# Reshaping a minibinder against RlpA

Target, the endolytic peptidoglycan transglycosylase RlpA from Alphaproteobacteria: MVSTAQAQSGKASWYASGHRTASGERFNPNGLTAAHRSLPFGTRVRVTNESNGRSVVVRINDRGPFAHGRIIDLARGAGRAIGMNGVARVAVAVVD

Starting binder, 81 residues: SRYRRRLLQAVRRLSPANKQAIRNAARQAGVDGVDDWSDEDLFDALNYFADHGGSQYSSNYSPSMRRAIRDFRRFRDALDQ

Structure prediction before any mutation:
């Protein structure tokens, strides 16, 4: 279970393709949404890009990533908001 | 959602071999704990691999995994009519 009191750090990537998210919602690549392995759908998290200090709040509506060392995948709009050029190291903290 | 619920029912009916193929694909991608997955975990992984994880990594998928993805996409598309 992910602790709501502590940030998780790890790699993030972003994605712009897909049909429906794991929650059943149509995927919007320009949305402020993300995929996470275990956080409940609807959870809001602050994702901070550790290389530049920029952050964005996203809503979890998808599952994944399923790859070693990656803790969150952002929809393209969220990745752009924190200046990601590719894979980035991020801190993820639950808000609200 | 109705979408998630109906697709989960289809995943529950997958053969043991097809379920194992999904776990193997995730293990090859570096995911731990795949042998403890529920059918809901299997759905989440299959949905991921059918969309943004599939085409870039598909060269190593078993025939069973490729079939599982194809059948999942076909059922998904039928639900979106």
């Amino acid at each position: 279970m992910v602790s709501t009191a502590q940030a998780q750090s790890g790699k993030a990537s972003w994605y712009a393709s897909g049909h429906r998210t794991a929650s059943g919602e149509r995927f919007n690549p320009n949305g402020l949404t993300a995929a996470h392995r275990s956080l409940p759908f609807g959870t809001r998290v602050r994702v901070t890009n550790e290389s530049n200090g920029r952050s964005v709040v996203v809503r979890i509506n998808d599952r994944g990533p399923f790859a070693h060392g990656r803790i969150i995948d952002l929809a393209r709009g969220a990745g752009r908001a924190i200046g990601m050029n590719g894979v980035a190291r991020v801190a993820v903290a639950v808000v609200d | 959602s109705r979408y998630r619920r109906r697709l989960l029912q289809a995943v529950r009916r997958l053969s043991p071999a097809n379920k194992q193929a999904i776990r193997n694909a995730a293990r090859q991608a570096g995911v731990d704990g795949v042998d403890d997955w529920s059918d809901e975990d299997l759905f989440d992984a299959l949905n991921y691999f059918a969309d943004h994880g599939g085409s870039q990594y598909s060269s190593n998928y078993s025939p069973s995994m490729r079939r599982a993805i194809r059948d999942f996409r076909r059922f998904r598309d039928a639900l979106d009519q």

The site is mostly loops. Target residues 18–24 form one stretch, and another runs from D62 and R63 through the nonpolar P65, F66 and A67 to R70. The target's strands contribute Y15, A35 and D73.

All structures and effects on binding described here are computed, not measured. Each variant is built on the working design, the best so far, and compared with it.

## A29V/G30Y/R76Q

Q: Binder A29 shares a backbone hydrogen bond with target H68, G30 grazes that histidine, and R76 rests against target H19. What happens when all three change?

A: The predicted loss is large. Q76 keeps its contact, but neither V29 nor Y30 holds the target, suggesting that bulk here disturbs the backbone pairing.

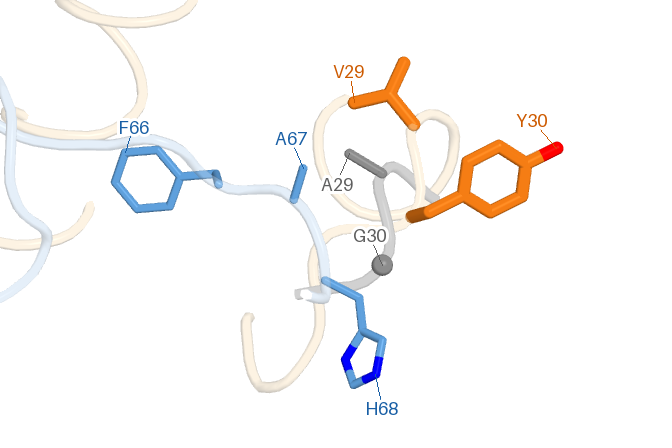
A29V/G30Y near target F66, A67 and H68, with old side chains gray, new ones orange and target residues blue. Only one of the repeated predictions is pictured each time, with dashes for its possible hydrogen bonds; the text follows the consensus of the predictions, so the two can differ.

## N47H/F49Y/H52R

Q: Binder N47 skims target residues 20–22, F49 meets target F66, and H52 touches target Y15 and hydrogen-bonds to D73. How do these substitutions fare?

A: They bring a predicted gain and are carried forward. H47 lies against target T21 and A22, and H47, Y49 and R52 hydrogen-bond to the target backbone at R20, F66 and R63, respectively. R52 also forms salt bridges with target D62 and D73. Together, these bonds probably outweigh contacts lost at target G18 and H19.

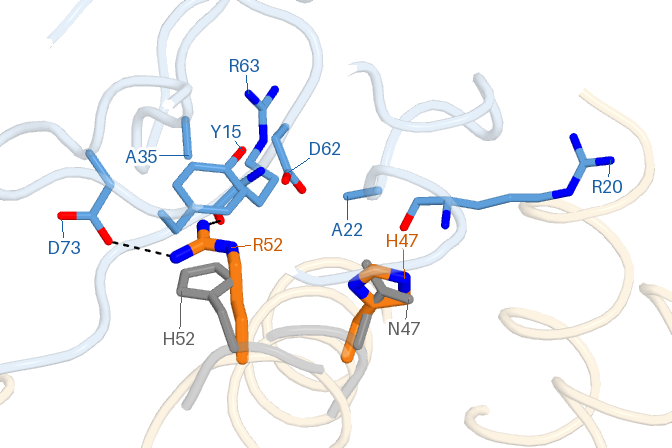
H52R/N47H among target Y15, R20, A22, D62 and D73.

## R4Q/H47E

Q: Binder R4 and H47 hydrogen-bond to the target backbone at A22 and R20. Can glutamine and glutamate stand in?

A: A large loss is predicted, with no reliable placement of the binder. Losing both backbone bonds is one possible cause.

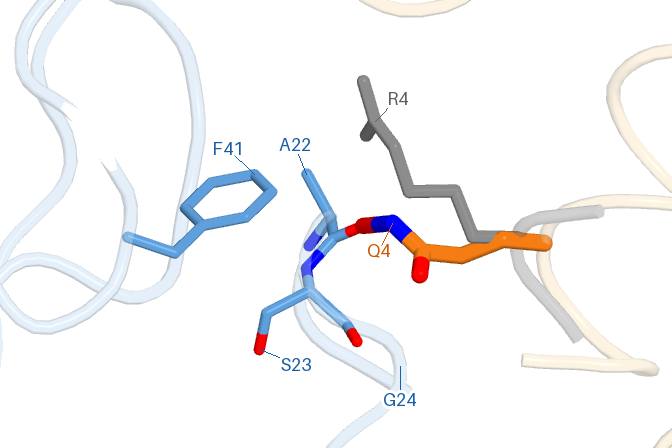
R4Q beside target A22, S23 and F41.

## Y48I/D51E

Q: Binder Y48 covers target P65 and F66 and hydrogen-bonds to R70, while D51 brushes target residues 18–20. What does this pair do?

A: It causes a large predicted loss, despite new bonds from E51 to the target backbone. I48 touches target R63 and F66 but misses P65 and R70, and binder Y49 leaves F66. Isoleucine may be too short to replace the ring.

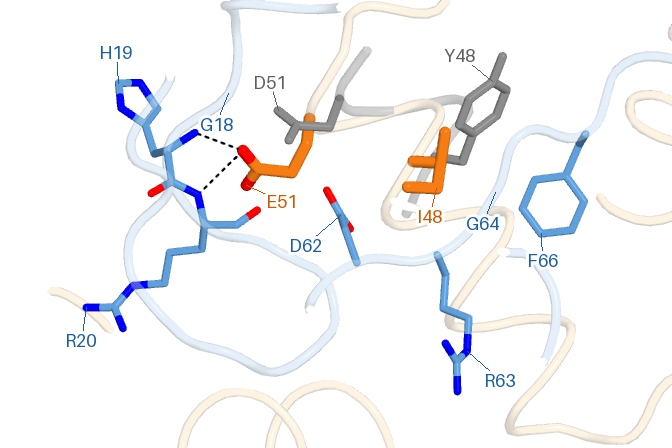
Y48I/D51E near target H19, R20, R63 and F66.

## Y3F/D51A

Q: Binder Y3 lies against target R20 and G24, and D51 makes only glancing contact. Do their polar groups matter?

A: Predicted binding is essentially unchanged, so the working design stays. F3 keeps both contacts and A51 has no steady partner, suggesting that the hydroxyl and carboxylate are dispensable.

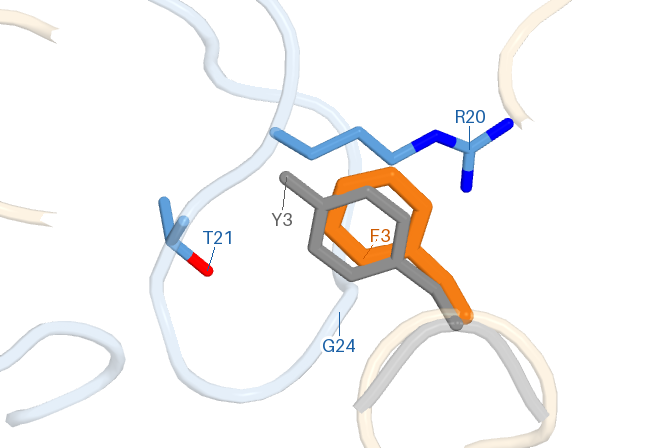
Y3F beside target R20 and G24.

## D41Q/Y57F

Q: Neither D41 nor Y57 of the binder consistently touches the target. Does changing them register?

A: Yes, as a predicted gain, and both substitutions are kept. F57 settles against target A67, a nonpolar match, while Q41 stays out of contact. Either the packing or the removed charge could be responsible.

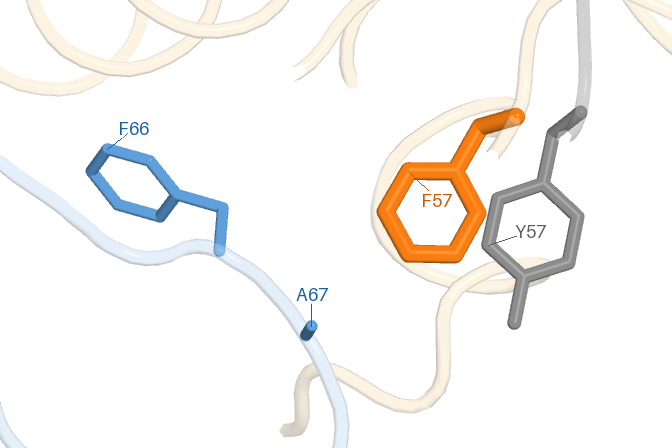
Y57F beside target F66 and A67.

## R52Y/F57V/D80W

Q: Binder R52 bridges target D62 and D73, F57 touches target A67, and D80 bonds to target H19 and R20. How do uncharged replacements compare?

A: The result is a predicted loss. Y52 hydrogen-bonds to D73, V57 loses contact, and W80 only leans on H19 and R20. The missing salt bridges probably contribute.

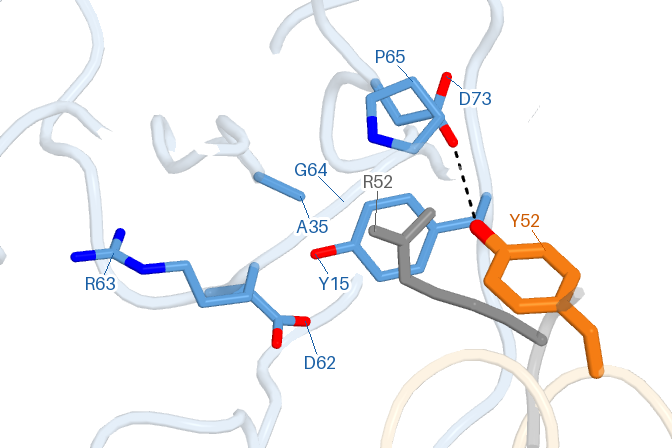
R52Y among target Y15, D62 and D73.

## Y48F/Y49Q

Q: Both binder tyrosines touch target F66, and Y49 also bonds to its backbone. What follows when one loses its hydroxyl and the other its ring?

A: A large predicted loss follows. F48 keeps its packing, but Q49 disengages and binder F57 leaves target A67. Position 49 looks the likelier cause, though it is not tested alone.

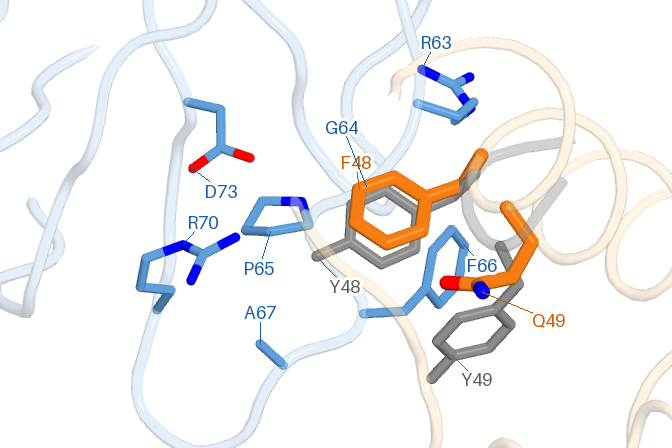
Y48F/Y49Q near target P65, F66 and A67.

## W37V/H47T/R52I

Q: Binder W37 meets target F66, H47 meets target T21 and A22, and R52 pairs with target D62 and D73. Do smaller, branched residues fit?

A: The prediction is a large loss, without a dependable bound structure. Shrinking three contact residues together may remove too much support.

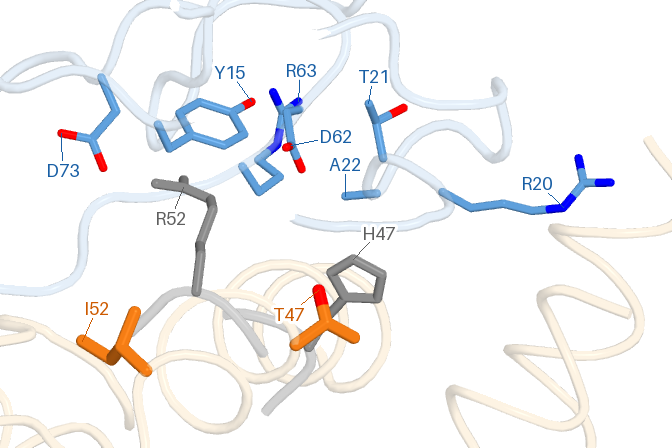
R52I/H47T laid onto the earlier design's pose, near target T21, A22, D62 and D73.

## G30I/D44T

Q: Binder G30 grazes target H68, while D44 touches target F66 and forms a salt bridge with R63. What is the effect of branching at both positions?

A: Predicted binding suffers a large loss. I30 gains packing against H68, but T44 gives up F66 and the salt bridge, probably a poor exchange.

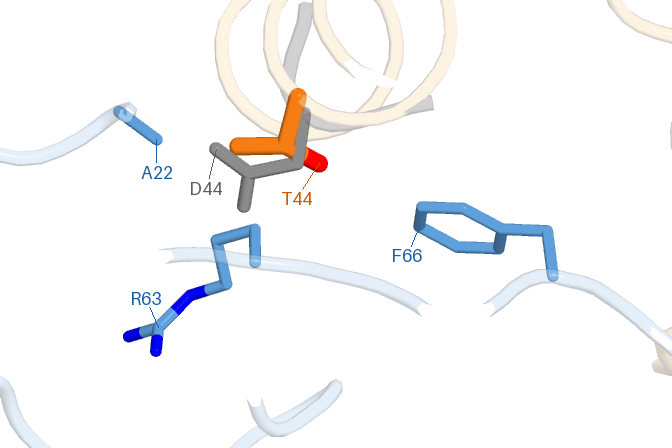
D44T beside target R63 and F66.

## Y49E/R52Q/F57Y

Q: Binder Y49 holds target F66, R52 the target's acidic pair, and F57 target A67. How does this trio fare?

A: It shows a large predicted loss. Y57 bonds to the F66 backbone, but E49 loses contact and Q52 retains only target Y15. Lost aromatic packing and charge pairing are plausible causes.

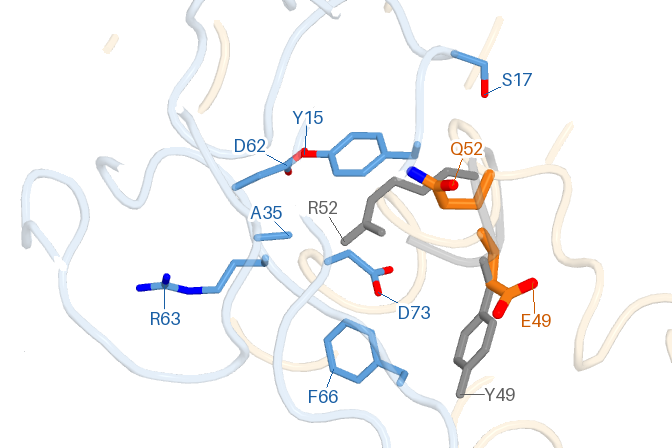
R52Q/Y49E near target Y15, D62, F66 and D73.

## Y3K/W37M/Y48W

Q: Binder Y3 rests on target R20 and G24, while W37 and Y48 both meet target F66. Can these aromatics be exchanged?

A: This combination gives a large predicted loss and no trustworthy placement, so contacts cannot explain it. Lysine near target R20 might be repelled.

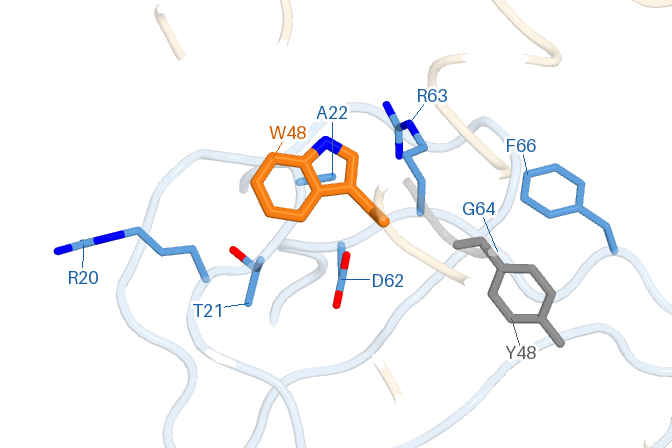
Y48W near target R63, G64 and F66.

## S1Q/W37H/D80E

Q: Binder S1 bonds to the backbone of target S23, W37 touches target F66, and D80 engages target H19 and R20. What do these polar replacements do?

A: They produce a large predicted loss. Q1 hardly reaches S23, H37 leaves F66, and E80 keeps only the H19 hydrogen bond. Several weakened contacts probably add up.

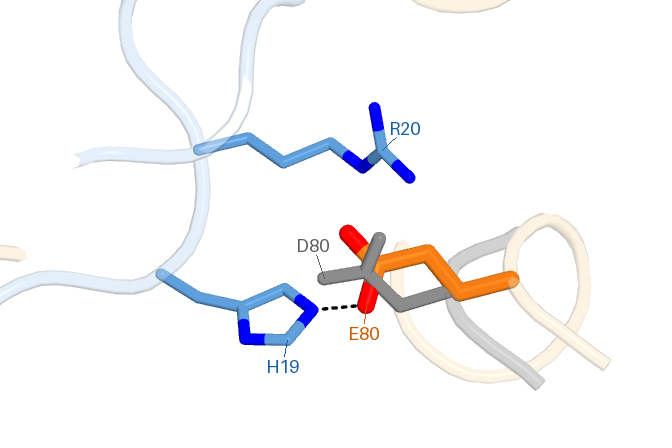
D80E beside target H19 and R20.

## W37M/A45W

Q: Binder W37 and A45 both touch target F66. Can the tryptophan move from one position to the other?

A: The move carries a large predicted loss. W45 touches F66 and M37 does not, while binder A29 loses its bond to target H68. The relocated bulk may displace neighboring contacts.

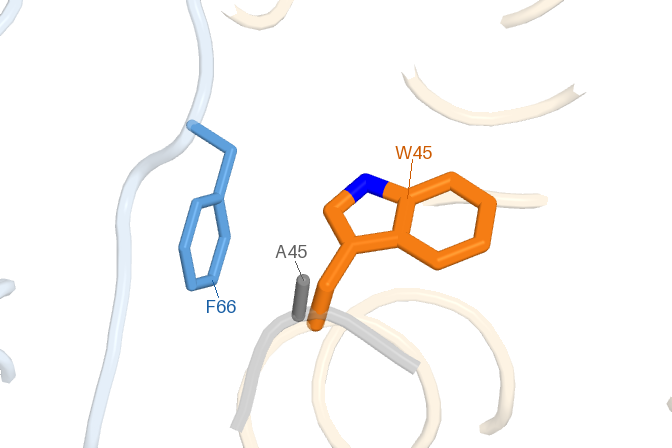
A45W beside target F66.

## A29G/F43I/D44S

Q: Binder A29 bonds to target H68, F43 brushes target A22, and D44 pairs with target R63. What if all three shrink?

A: A large loss is predicted. G29 preserves the backbone bond, but I43 has no steady contact, S44 lacks the salt bridge, and both S44 and Y49 lose target F66. The missing carboxylate is a likely contributor.

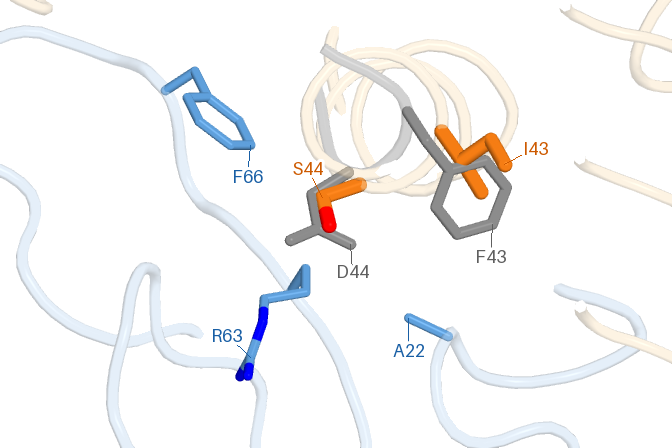
D44S/F43I near target A22, R63 and F66.

## Y3W/G54A

Q: Binder Y3 lies on target R20 and G24, and G54 has no steady partner. What if both grow?

A: This variant earns a predicted gain and becomes the working design. The broader W3 ring adds target A22 to its contacts. A54 stays off the target but may stabilize its helix, so either could help.

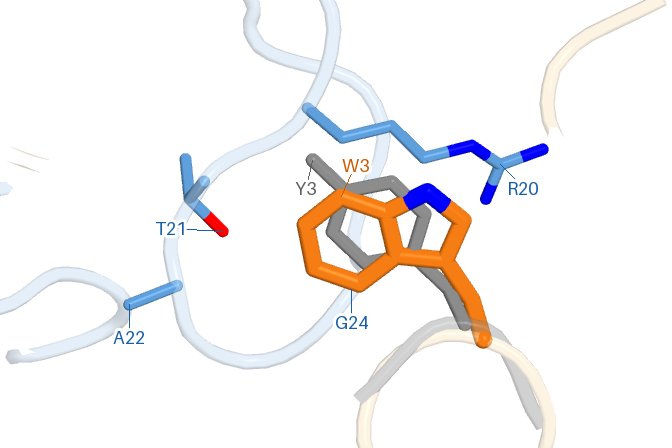
Y3W beside target R20, A22 and G24.

## Y48F/F57H

Q: Binder Y48 covers target P65 and F66 and bonds to R70, while F57 meets target A67. Will different rings serve?

A: The outcome is a predicted loss. F48 still packs, but both it and binder Q56 lack their bonds to R70, and H57 leaves A67. Both the hydroxyl at 48 and the nonpolar ring at 57 may matter.

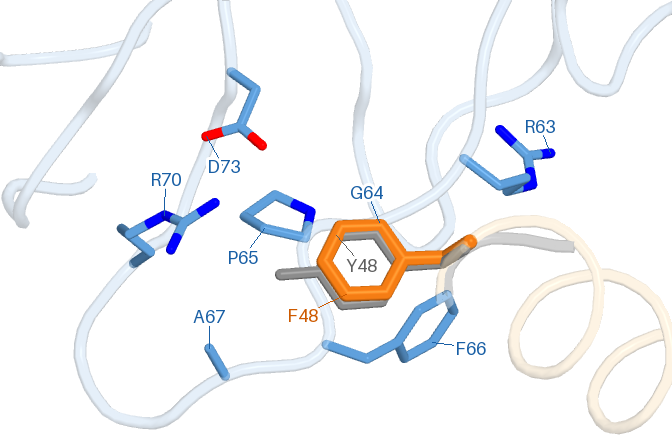
Y48F near target P65, F66 and R70.

## W37V/D44N

Q: Binder W37 and D44 touch target F66, and D44 also pairs with target R63. How do valine and a neutral amide compare?

A: They give a large predicted loss. N44 keeps the packing without the salt bridge, and V37 falls short of F66, suggesting a need for charge at 44, size at 37, or both.

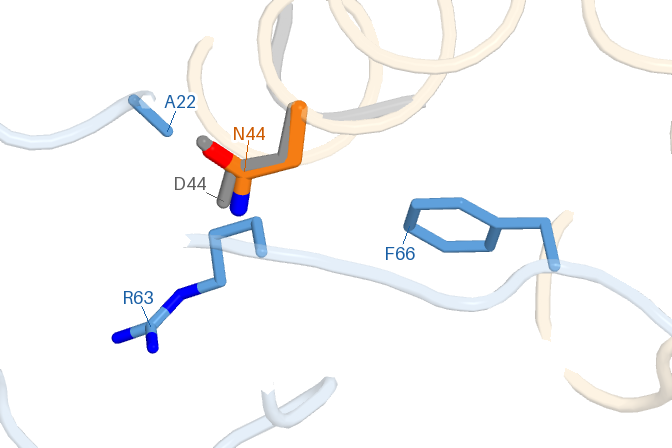
D44N beside target R63 and F66.

## V31A/D51E

Q: In the binder's loops, V31 touches target R37 and F66, and D51 skims target G18. What comes of shortening one and lengthening the other?

A: The predicted loss is large, although A31 and E51 gain bonds to the target backbone at F66 and H19. A31 loses target R37, and binder D44 and Y49 stop packing against F66. The new bonds apparently cannot compensate.

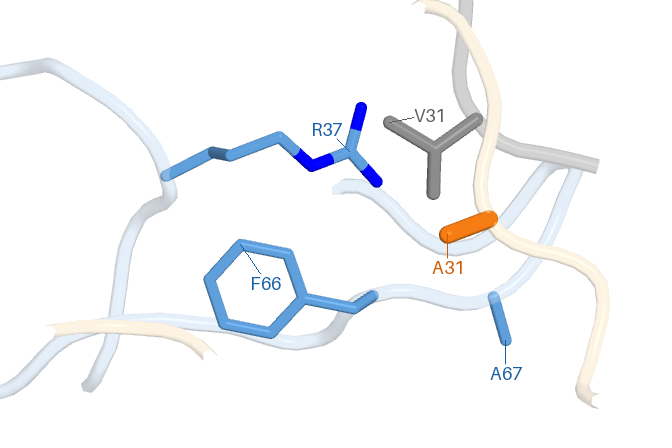
V31A beside target R37 and F66.

## What this target wants from a binder

The best design carries Y3W/D41Q/N47H/F49Y/H52R/G54A/Y57F, a large predicted gain over the start: SRWRRRLLQAVRRLSPANKQAIRNAARQAGVDGVDDWSDEQLFDALHYYADRGASQFSSNYSPSMRRAIRDFRRFRDALDQ

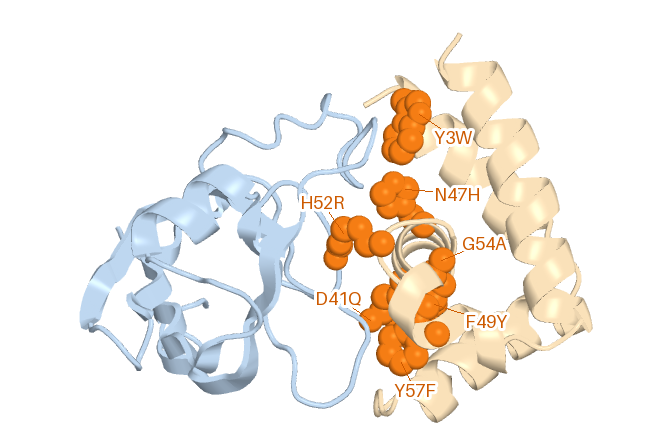
The final complex, with the target pale blue, the binder pale orange and side chains changed from the start as orange spheres.

Every variant combines substitutions, so preferences at single positions are inferred. The predictions favor surrounding target F66 with binder V31, W37, a small A45, and tyrosines at 48 and 49 that both pack and hydrogen-bond. Nearby, a nonpolar F57 meets target A67.

They also favor matched charges: binder D44 with target R63, binder R52 with target D62 and D73, and binder D80 with target R20. Along target residues 20–24, they prefer a broad aromatic at binder position 3, with S1, R4 and H47 bonding to the target backbone.

The changes to avoid are those that accompany predicted losses: removing rings around target F66, neutralizing the salt bridges, adding bulk at binder positions 29, 30 or 45, and giving up packing for extra hydrogen bonds.